# Side-chain replacements in a minibinder against a DUF2267 protein

The target, a DUF2267 domain-containing protein from Actinomycetes: MSTTTKASAIDHATQVAHSWVNEVARQFDTGDREFAYGVLRAWLHVFRDRLTVEAAAHFAAQLPDLIRGVFYAGWDPSAVPIKYDAEGFAVRLAHDATLDKRDVGKASAAVTNAVTHFLPASHLDKAMGHLPPDVRALLRP

The starting design, a minibinder of 86 residues: MVYSDETLAKQTLGIIAKLYILALKEGDEESARRFLRLAFRLDDGEDFREILKELRREYYSKFRDSPDLSRRDAEFIEKIFDRVLN

Backbone model:
Amino acid sequence: MSTTTKASAIDHATQVAHSWVNEVARQFDTGDREFAYGVLRAWLHVFRDRLTVEAAAHFAAQLPDLIRGVFYAGWDPSAVPIKYDAEGFAVRLAHDATLDKRDVGKASAAVTNAVTHFLPASHLDKAMGHLPPDVRALLRP
Amino acid sequence: MVYSDETLAKQTLGIIAKLYILALKEGDEESARRFLRLAFRLDDGEDFREILKELRREYYSKFRDSPDLSRRDAEFIEKIFDRVLN
Repeated sequence: MSTTTKASAIDHATQVAHSWVNEVARQFDTGDREFAYGVLRAWLHVFRDRLTVEAAAHFAAQLPDLIRGVFYAGWDPSAVPIKYDAEGFAVRLAHDATLDKRDVGKASAAVTNAVTHFLPASHLDKAMGHLPPDVRALLRP
Repeated sequence: MVYSDETLAKQTLGIIAKLYILALKEGDEESARRFLRLAFRLDDGEDFREILKELRREYYSKFRDSPDLSRRDAEFIEKIFDRVLN
């Protein structure tokens, strides 16, 4: 009984993570799920590292389990926030996602749109309220 | 630098997610499911130290030498193991 419940919950968590990657892929207009995952992961990490520890934790609490795990992978709270501007954000995103710099705006928009597809936009807007206007513009063009 | 228990629990979830992804890339669905069960135990309030002990066993037995594990990720994972368990 309880084992069956845990197995069902595991299948659901996997399905939710899959749906997030698929939505990023759709928003980026690609069929390449491995690439879409890489973009999502990089965006989460660059976004995370721009936030204070408290702001990062508040945002992450809203994420499904596997996505929240990806968000926290490699997190060093003693080194954050790294107060890069929009250009610094874009450079880091391109590097971490192995993107052409010309695609950074598309990638950022794709992830933002995917996040607000699953979560109320107000949750992302709260986290972005901690960011300077140029970074906010990159995330929500 | 001293991390709080709350921070270490979050970093533990990060390790779980990384190992889950590696298991999937290697086609090891059984290990991937075990890592997800660990994530749920952590979310249910189990002591992250016990979760890390299980992760360390899995990590060193199979995943440490994975070609998909970056040096940066390995250093992060091992740093947390050493800080919490040694």

The site is mostly helical. Binder helix 1 lies across target L66, R68, G69, V70 and Y72 and reaches W75 and P77. Binder helix 2 covers target A9 and I10, with salt bridges nearby, while helix 4 meets a target loop at G74. All structures and outcomes described here are computed, and none is measured.

## L13→R

Binder L13, in helix 1, rests against target R68 and G69. If it becomes arginine, predicted binding falls sharply from that of the starting design.

The variant has no reliably modelled position on the target. A likely reason is that it trades a hydrophobic contact for a positive charge beside target R68.

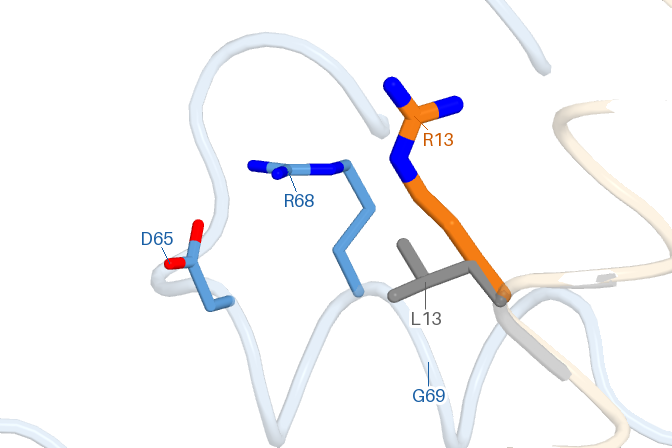
L13→R overlaid on the earlier pose, with the old side chain gray, the new one orange, and target D65, R68 and G69 blue. Throughout, dashed lines are the polar contacts of just the one model drawn; the text follows the consensus of the predictions, so the two can differ.

## T7→Q

Binder T7, in helix 1, touches target P77. Versus the best design so far, still the starting one, the glutamine variant is predicted to be a much weaker binder.

No trustworthy complex emerges. Compact threonine may fit against the proline ring in a way that a longer, flexible amide cannot.

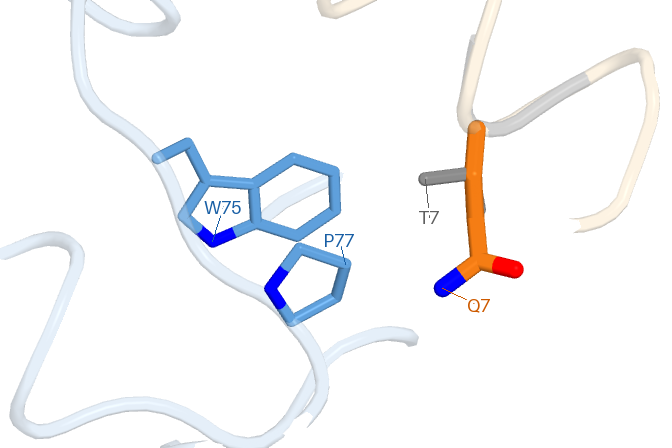
T7→Q overlaid on the earlier pose, beside target W75 and P77.

## L36→M

Binder L36, in helix 2, contacts target I10 and L66. With methionine here, predicted affinity is severely compromised.

The binder's placement becomes uncertain, so contacts cannot explain the loss. Both side chains are hydrophobic, which suggests that leucine's branched shape matters.

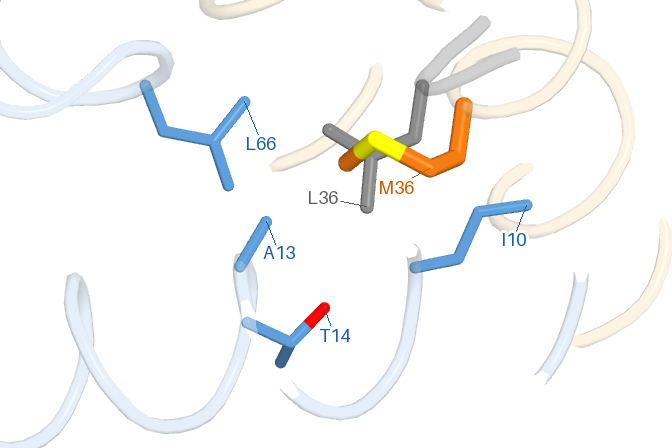
L36→M among target I10, A13, T14 and L66.

## L13→Y

This design puts tyrosine where binder L13 meets target R68 and G69. According to the prediction, the replacement greatly lowers affinity.

The bound arrangement is unresolved. A rigid ring may be too bulky to lie so close to the target helix.

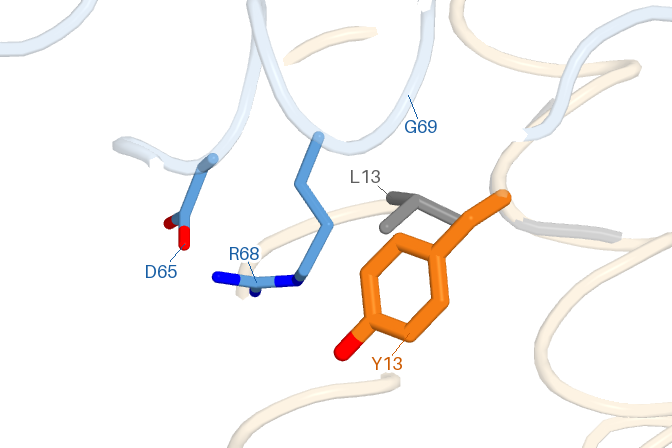
L13→Y superimposed on the earlier pose, near target D65, R68 and G69.

## A17→L

Binder A17, a helical turn beyond L13, sits against target G69 and V70. If leucine takes its place, binding is expected to drop steeply.

The variant does not dock convincingly. Glycine lets a neighbouring helix approach closely, so the space over target G69 probably holds a methyl group and little more.

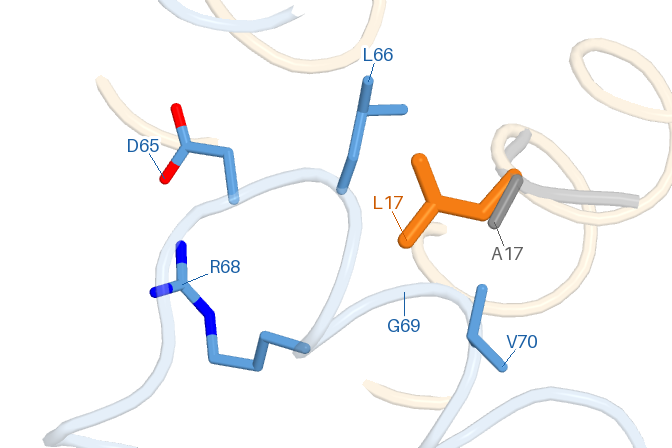
A17→L laid onto the earlier pose, facing target L66, G69 and V70.

## L13→V

Valine shortens binder L13, the side chain lying on target R68 and G69. Against the best design so far, this variant is modelled as by far the weaker binder.

Its contacts cannot be assigned with confidence. Valine may fall short of the target, and its β-branched shape also suits a helix less well.

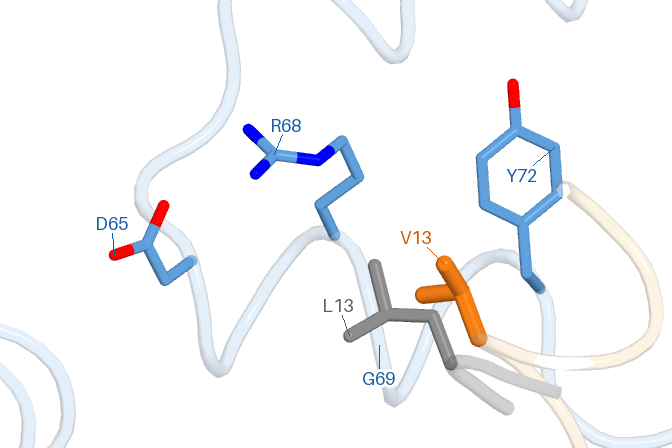
L13→V beside target D65, R68, G69 and Y72.

## K10→Y

Binder K10, in helix 1, lies against target Y72 and W75. With tyrosine here, predicted affinity is greatly improved, and this becomes the best design so far.

Y10 keeps those partners and also reaches target A57. Nearby, binder T7 gains contact with target W75, and binder Q11 with target P77. A broad ring probably covers this aromatic patch better than lysine does, without bringing a charge into it.

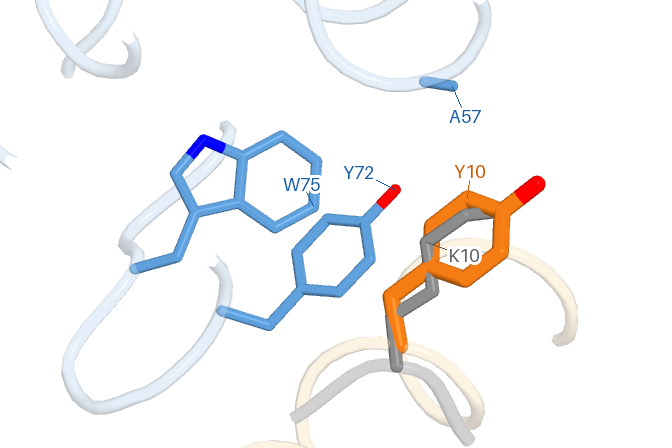
K10→Y with target A57, Y72 and W75.

## L36→A

In the design carrying Y10, binder L36 touches target I10, A13 and L66. Trimming it to alanine is predicted to lower affinity substantially.

A36 reaches only target I10. Binder R33 also loses its salt bridge to target D11, and binder F40 its contact with target D65. Leucine seems to fill a hydrophobic space and help seat the rest of helix 2.

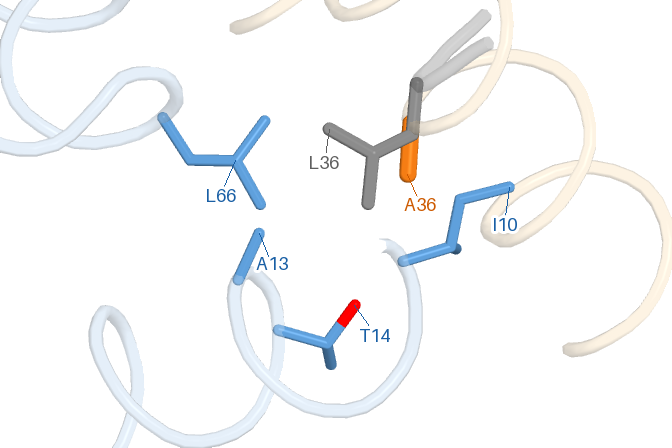
L36→A facing target I10, A13, T14 and L66.

## Q11→L

Binder Q11, in helix 1, hydrogen-bonds to the backbone of target W75 and touches target P77. If it is replaced by leucine, predicted binding goes up, so L11 is carried forward with Y10.

Leucine gives up the hydrogen bond and nestles against target W75 and P77. Binder F76 gains contact with target A73, while binder T7 leaves target W75. Nonpolar contact with the tryptophan and proline apparently outweighs the lost bond, for which water can compete.

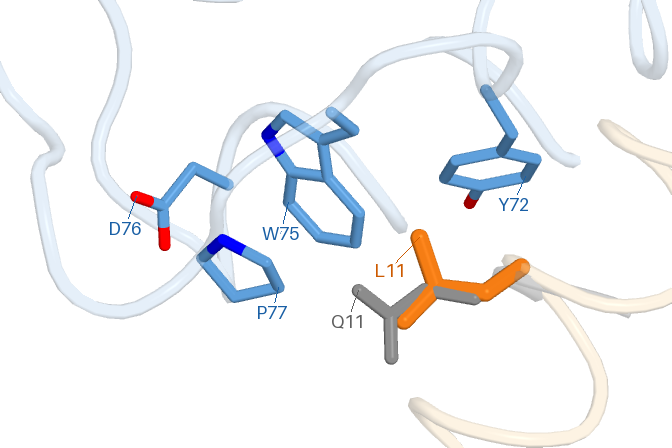
Q11→L near target Y72, W75, D76 and P77.

## Y20→H

Binder Y20, further along helix 1, hydrogen-bonds to target T14 and leans on target L66. Compared with the best design so far, the histidine variant is expected to bind far more weakly.

H20 still touches target L66 but loses the hydrogen bond. The smaller ring probably cannot carry a polar atom as far as tyrosine carries its hydroxyl.

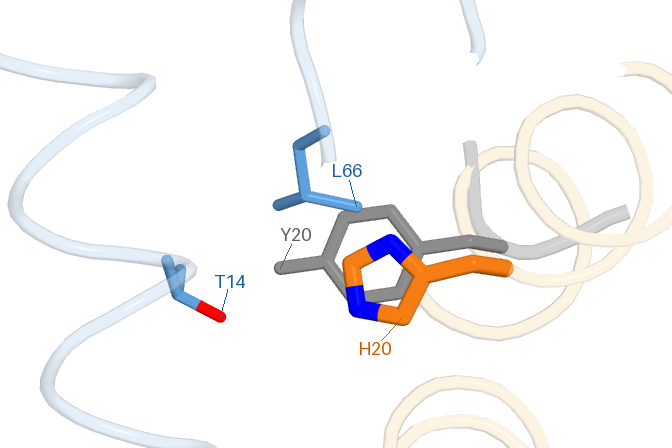
Y20→H with target T14 and L66.

## L13→F

Phenylalanine replaces binder L13 over target R68 and G69. Computed affinity is heavily compromised.

F13 keeps contact with target R68 but loses G69. Taken with the arginine, tyrosine and valine designs, this suggests a need for leucine's particular length and shape as well as its hydrophobicity.

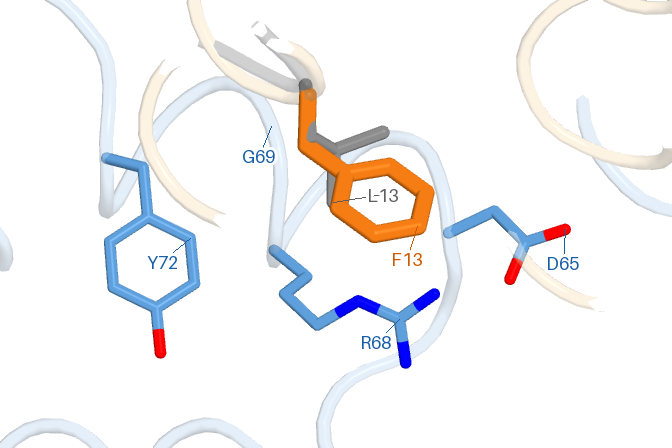
L13→F against target D65, R68, G69 and Y72.

## G14→V

Binder G14, in helix 1, only grazes target G69, Y72 and A73. By the prediction, valine here cuts affinity drastically.

No dependable binding geometry is found. Glycine's faint contact probably reflects a gap too narrow for a side chain like valine, which would push the helices apart.

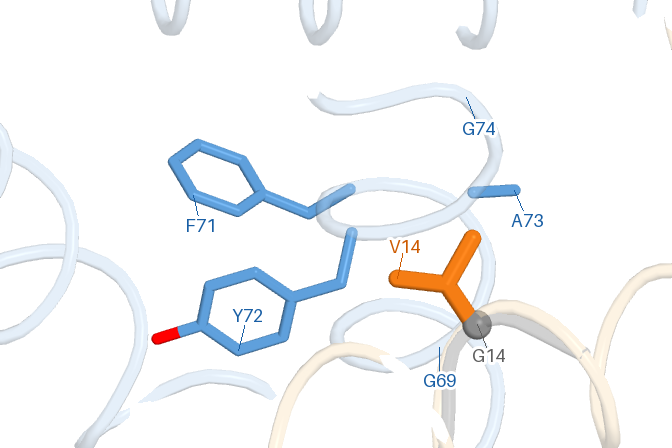
G14→V overlaid on the earlier pose, near target G69, Y72 and A73.

## G14→E

Glutamate is the next replacement for binder G14, which brushes target G69, Y72 and A73. If it is introduced, modelled binding goes down a long way.

The complex is again uncertain. Since a flexible, charged side chain and a branched, nonpolar one both fare poorly, lack of room is the simplest inference.

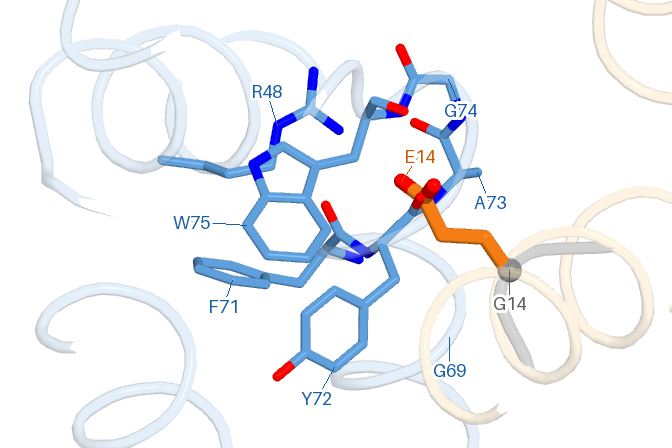
G14→E superimposed on the earlier pose, among target R48, G69, Y72, A73 and W75.

## Y20→L

Leucine replaces binder Y20, which bonds to target T14 and touches target L66. Versus the best design so far, the variant is predicted to be much the weaker binder.

L20 retains only target L66. Binder L36 loses target L66, and binder F40 loses target I10 and A13. Binder Y3 gains target S78, while binder R37 comes against target K6, a like charge. As with histidine, the loss of tyrosine's reach and hydroxyl may be responsible, and here helix 2 appears disturbed too.

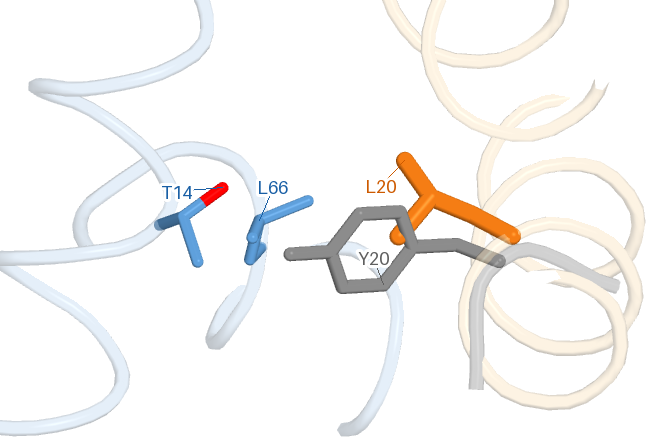
Y20→L beside target T14 and L66.

## A17→E

Binder A17 presents its methyl group to target G69 and V70. For the glutamate replacement, expected affinity is badly compromised.

The binder finds no well-defined seat. Crowding would explain both this result and the leucine one, and burying a charge may add to the cost.

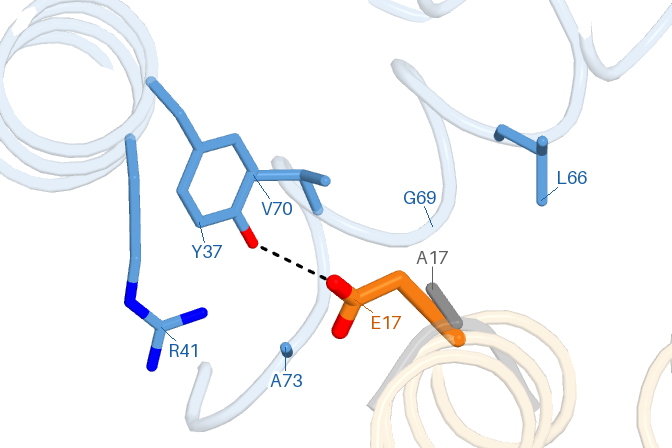
A17→E laid onto the earlier pose, with target Y37, R41, G69 and V70.

## F76→W

Binder F76, in helix 4, rests on the target loop at A73 and G74. Tryptophan here is predicted to boost affinity, and it joins Y10 and L11 in the best design so far.

W76 keeps the loop contacts and adds a hydrogen bond to the backbone of target W75. Binder Y3 also gains target S78. The likely advantage is the indole NH, a donor that phenylalanine lacks.

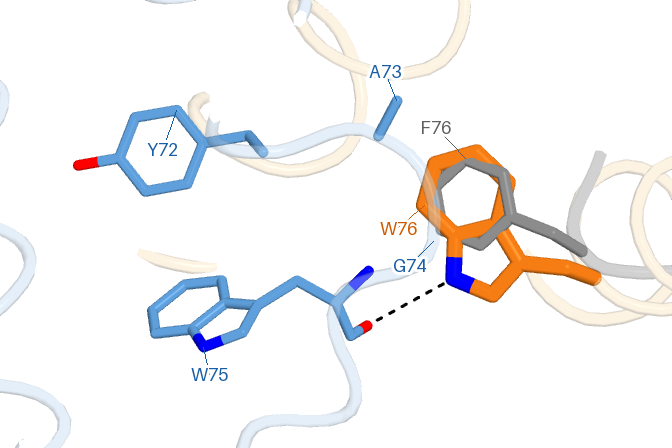
F76→W against target Y72, A73, G74 and W75.

## W76→I

Binder W76 covers target A73 and G74 and bonds to the backbone of target W75. If it becomes isoleucine, computed binding falls steeply.

I76 touches only target G74. Binder R72 gains a hydrogen bond to that glycine's backbone, but binder Y3 loses target S78 and binder L36 loses target A13. The loop seems to favor a broad, flat ring, especially one with a donor.

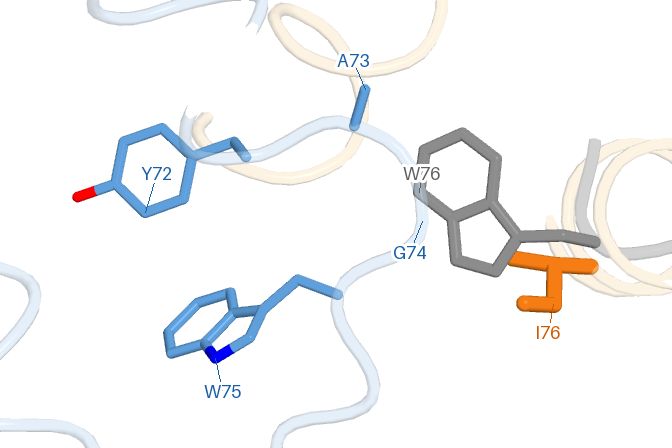
W76→I near target Y72, A73, G74 and W75.

## L36→D

Aspartate replaces binder L36 amid target I10, A13 and L66. Relative to the best design so far, this variant is predicted to be the weaker binder.

D36 makes no lasting contact with the target, and binder F40 loses target I10 and A13. A short, charged side chain presumably cannot fill this hydrophobic space. The contacts do not explain why the setback is milder than those from alanine and methionine, which were tried in earlier backgrounds.

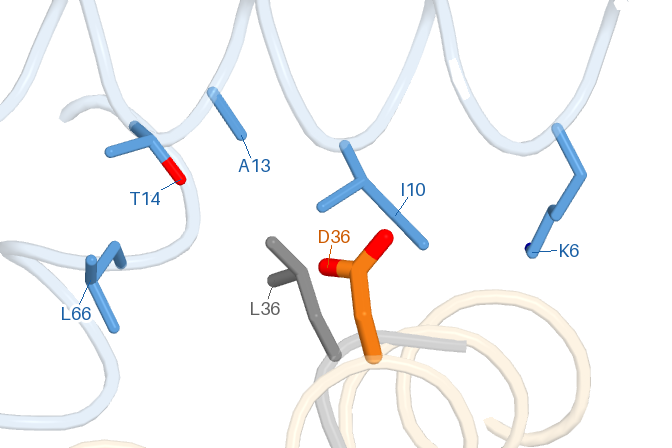
L36→D with target K6, I10, A13, T14 and L66.

## The final design: K10→Y, Q11→L and F76→W

The best design overall carries these three replacements. It is predicted to bind far better than the starting design, and its interface is modelled with confidence.

Its sequence: MVYSDETLAYLTLGIIAKLYILALKEGDEESARRFLRLAFRLDDGEDFREILKELRREYYSKFRDSPDLSRRDAEWIEKIFDRVLN

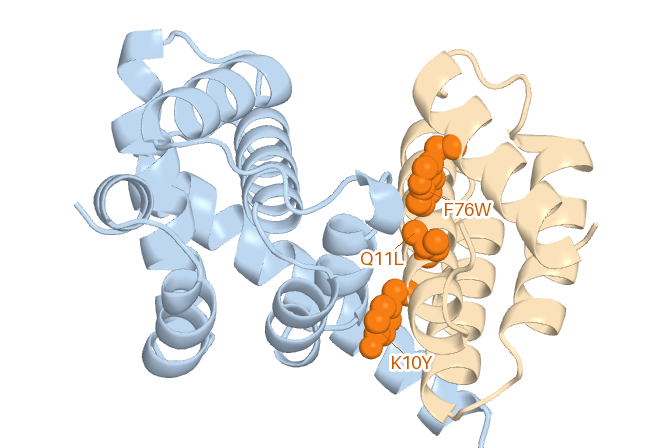
The final complex, with the target pale blue, the binder pale orange, and the changed side chains Y10, L11 and W76 as orange spheres.

## What this target wants from a binder

The predictions favor aromatic and nonpolar side chains around the target stretch from Y72 to P77. That means tyrosine at binder position 10, leucine at 11, and tryptophan at 76, where a ring can both cover the loop and bond to its backbone. Threonine is preferred to glutamine at binder position 7.

Over target G69, they favor a close fit made by binder L13, G14 and A17. Toward target I10, T14 and L66, they favor leucine at binder position 36 and tyrosine at 20. The hydrogen bond from binder Y20 to target T14 is absent from the final model, so it may not be the whole reason for that preference. Binder F40 and the salt bridges from binder R33 and D43 to target D11 and R68 also line the interface, though no replacement tests them.

The predictions argue against bulk at binder positions 14 and 17, charge at 13 and 36, and smaller side chains at 20 and 76. At 13 and 36, even the hydrophobic substitutes tried lower predicted affinity, so shape appears to matter alongside chemical class.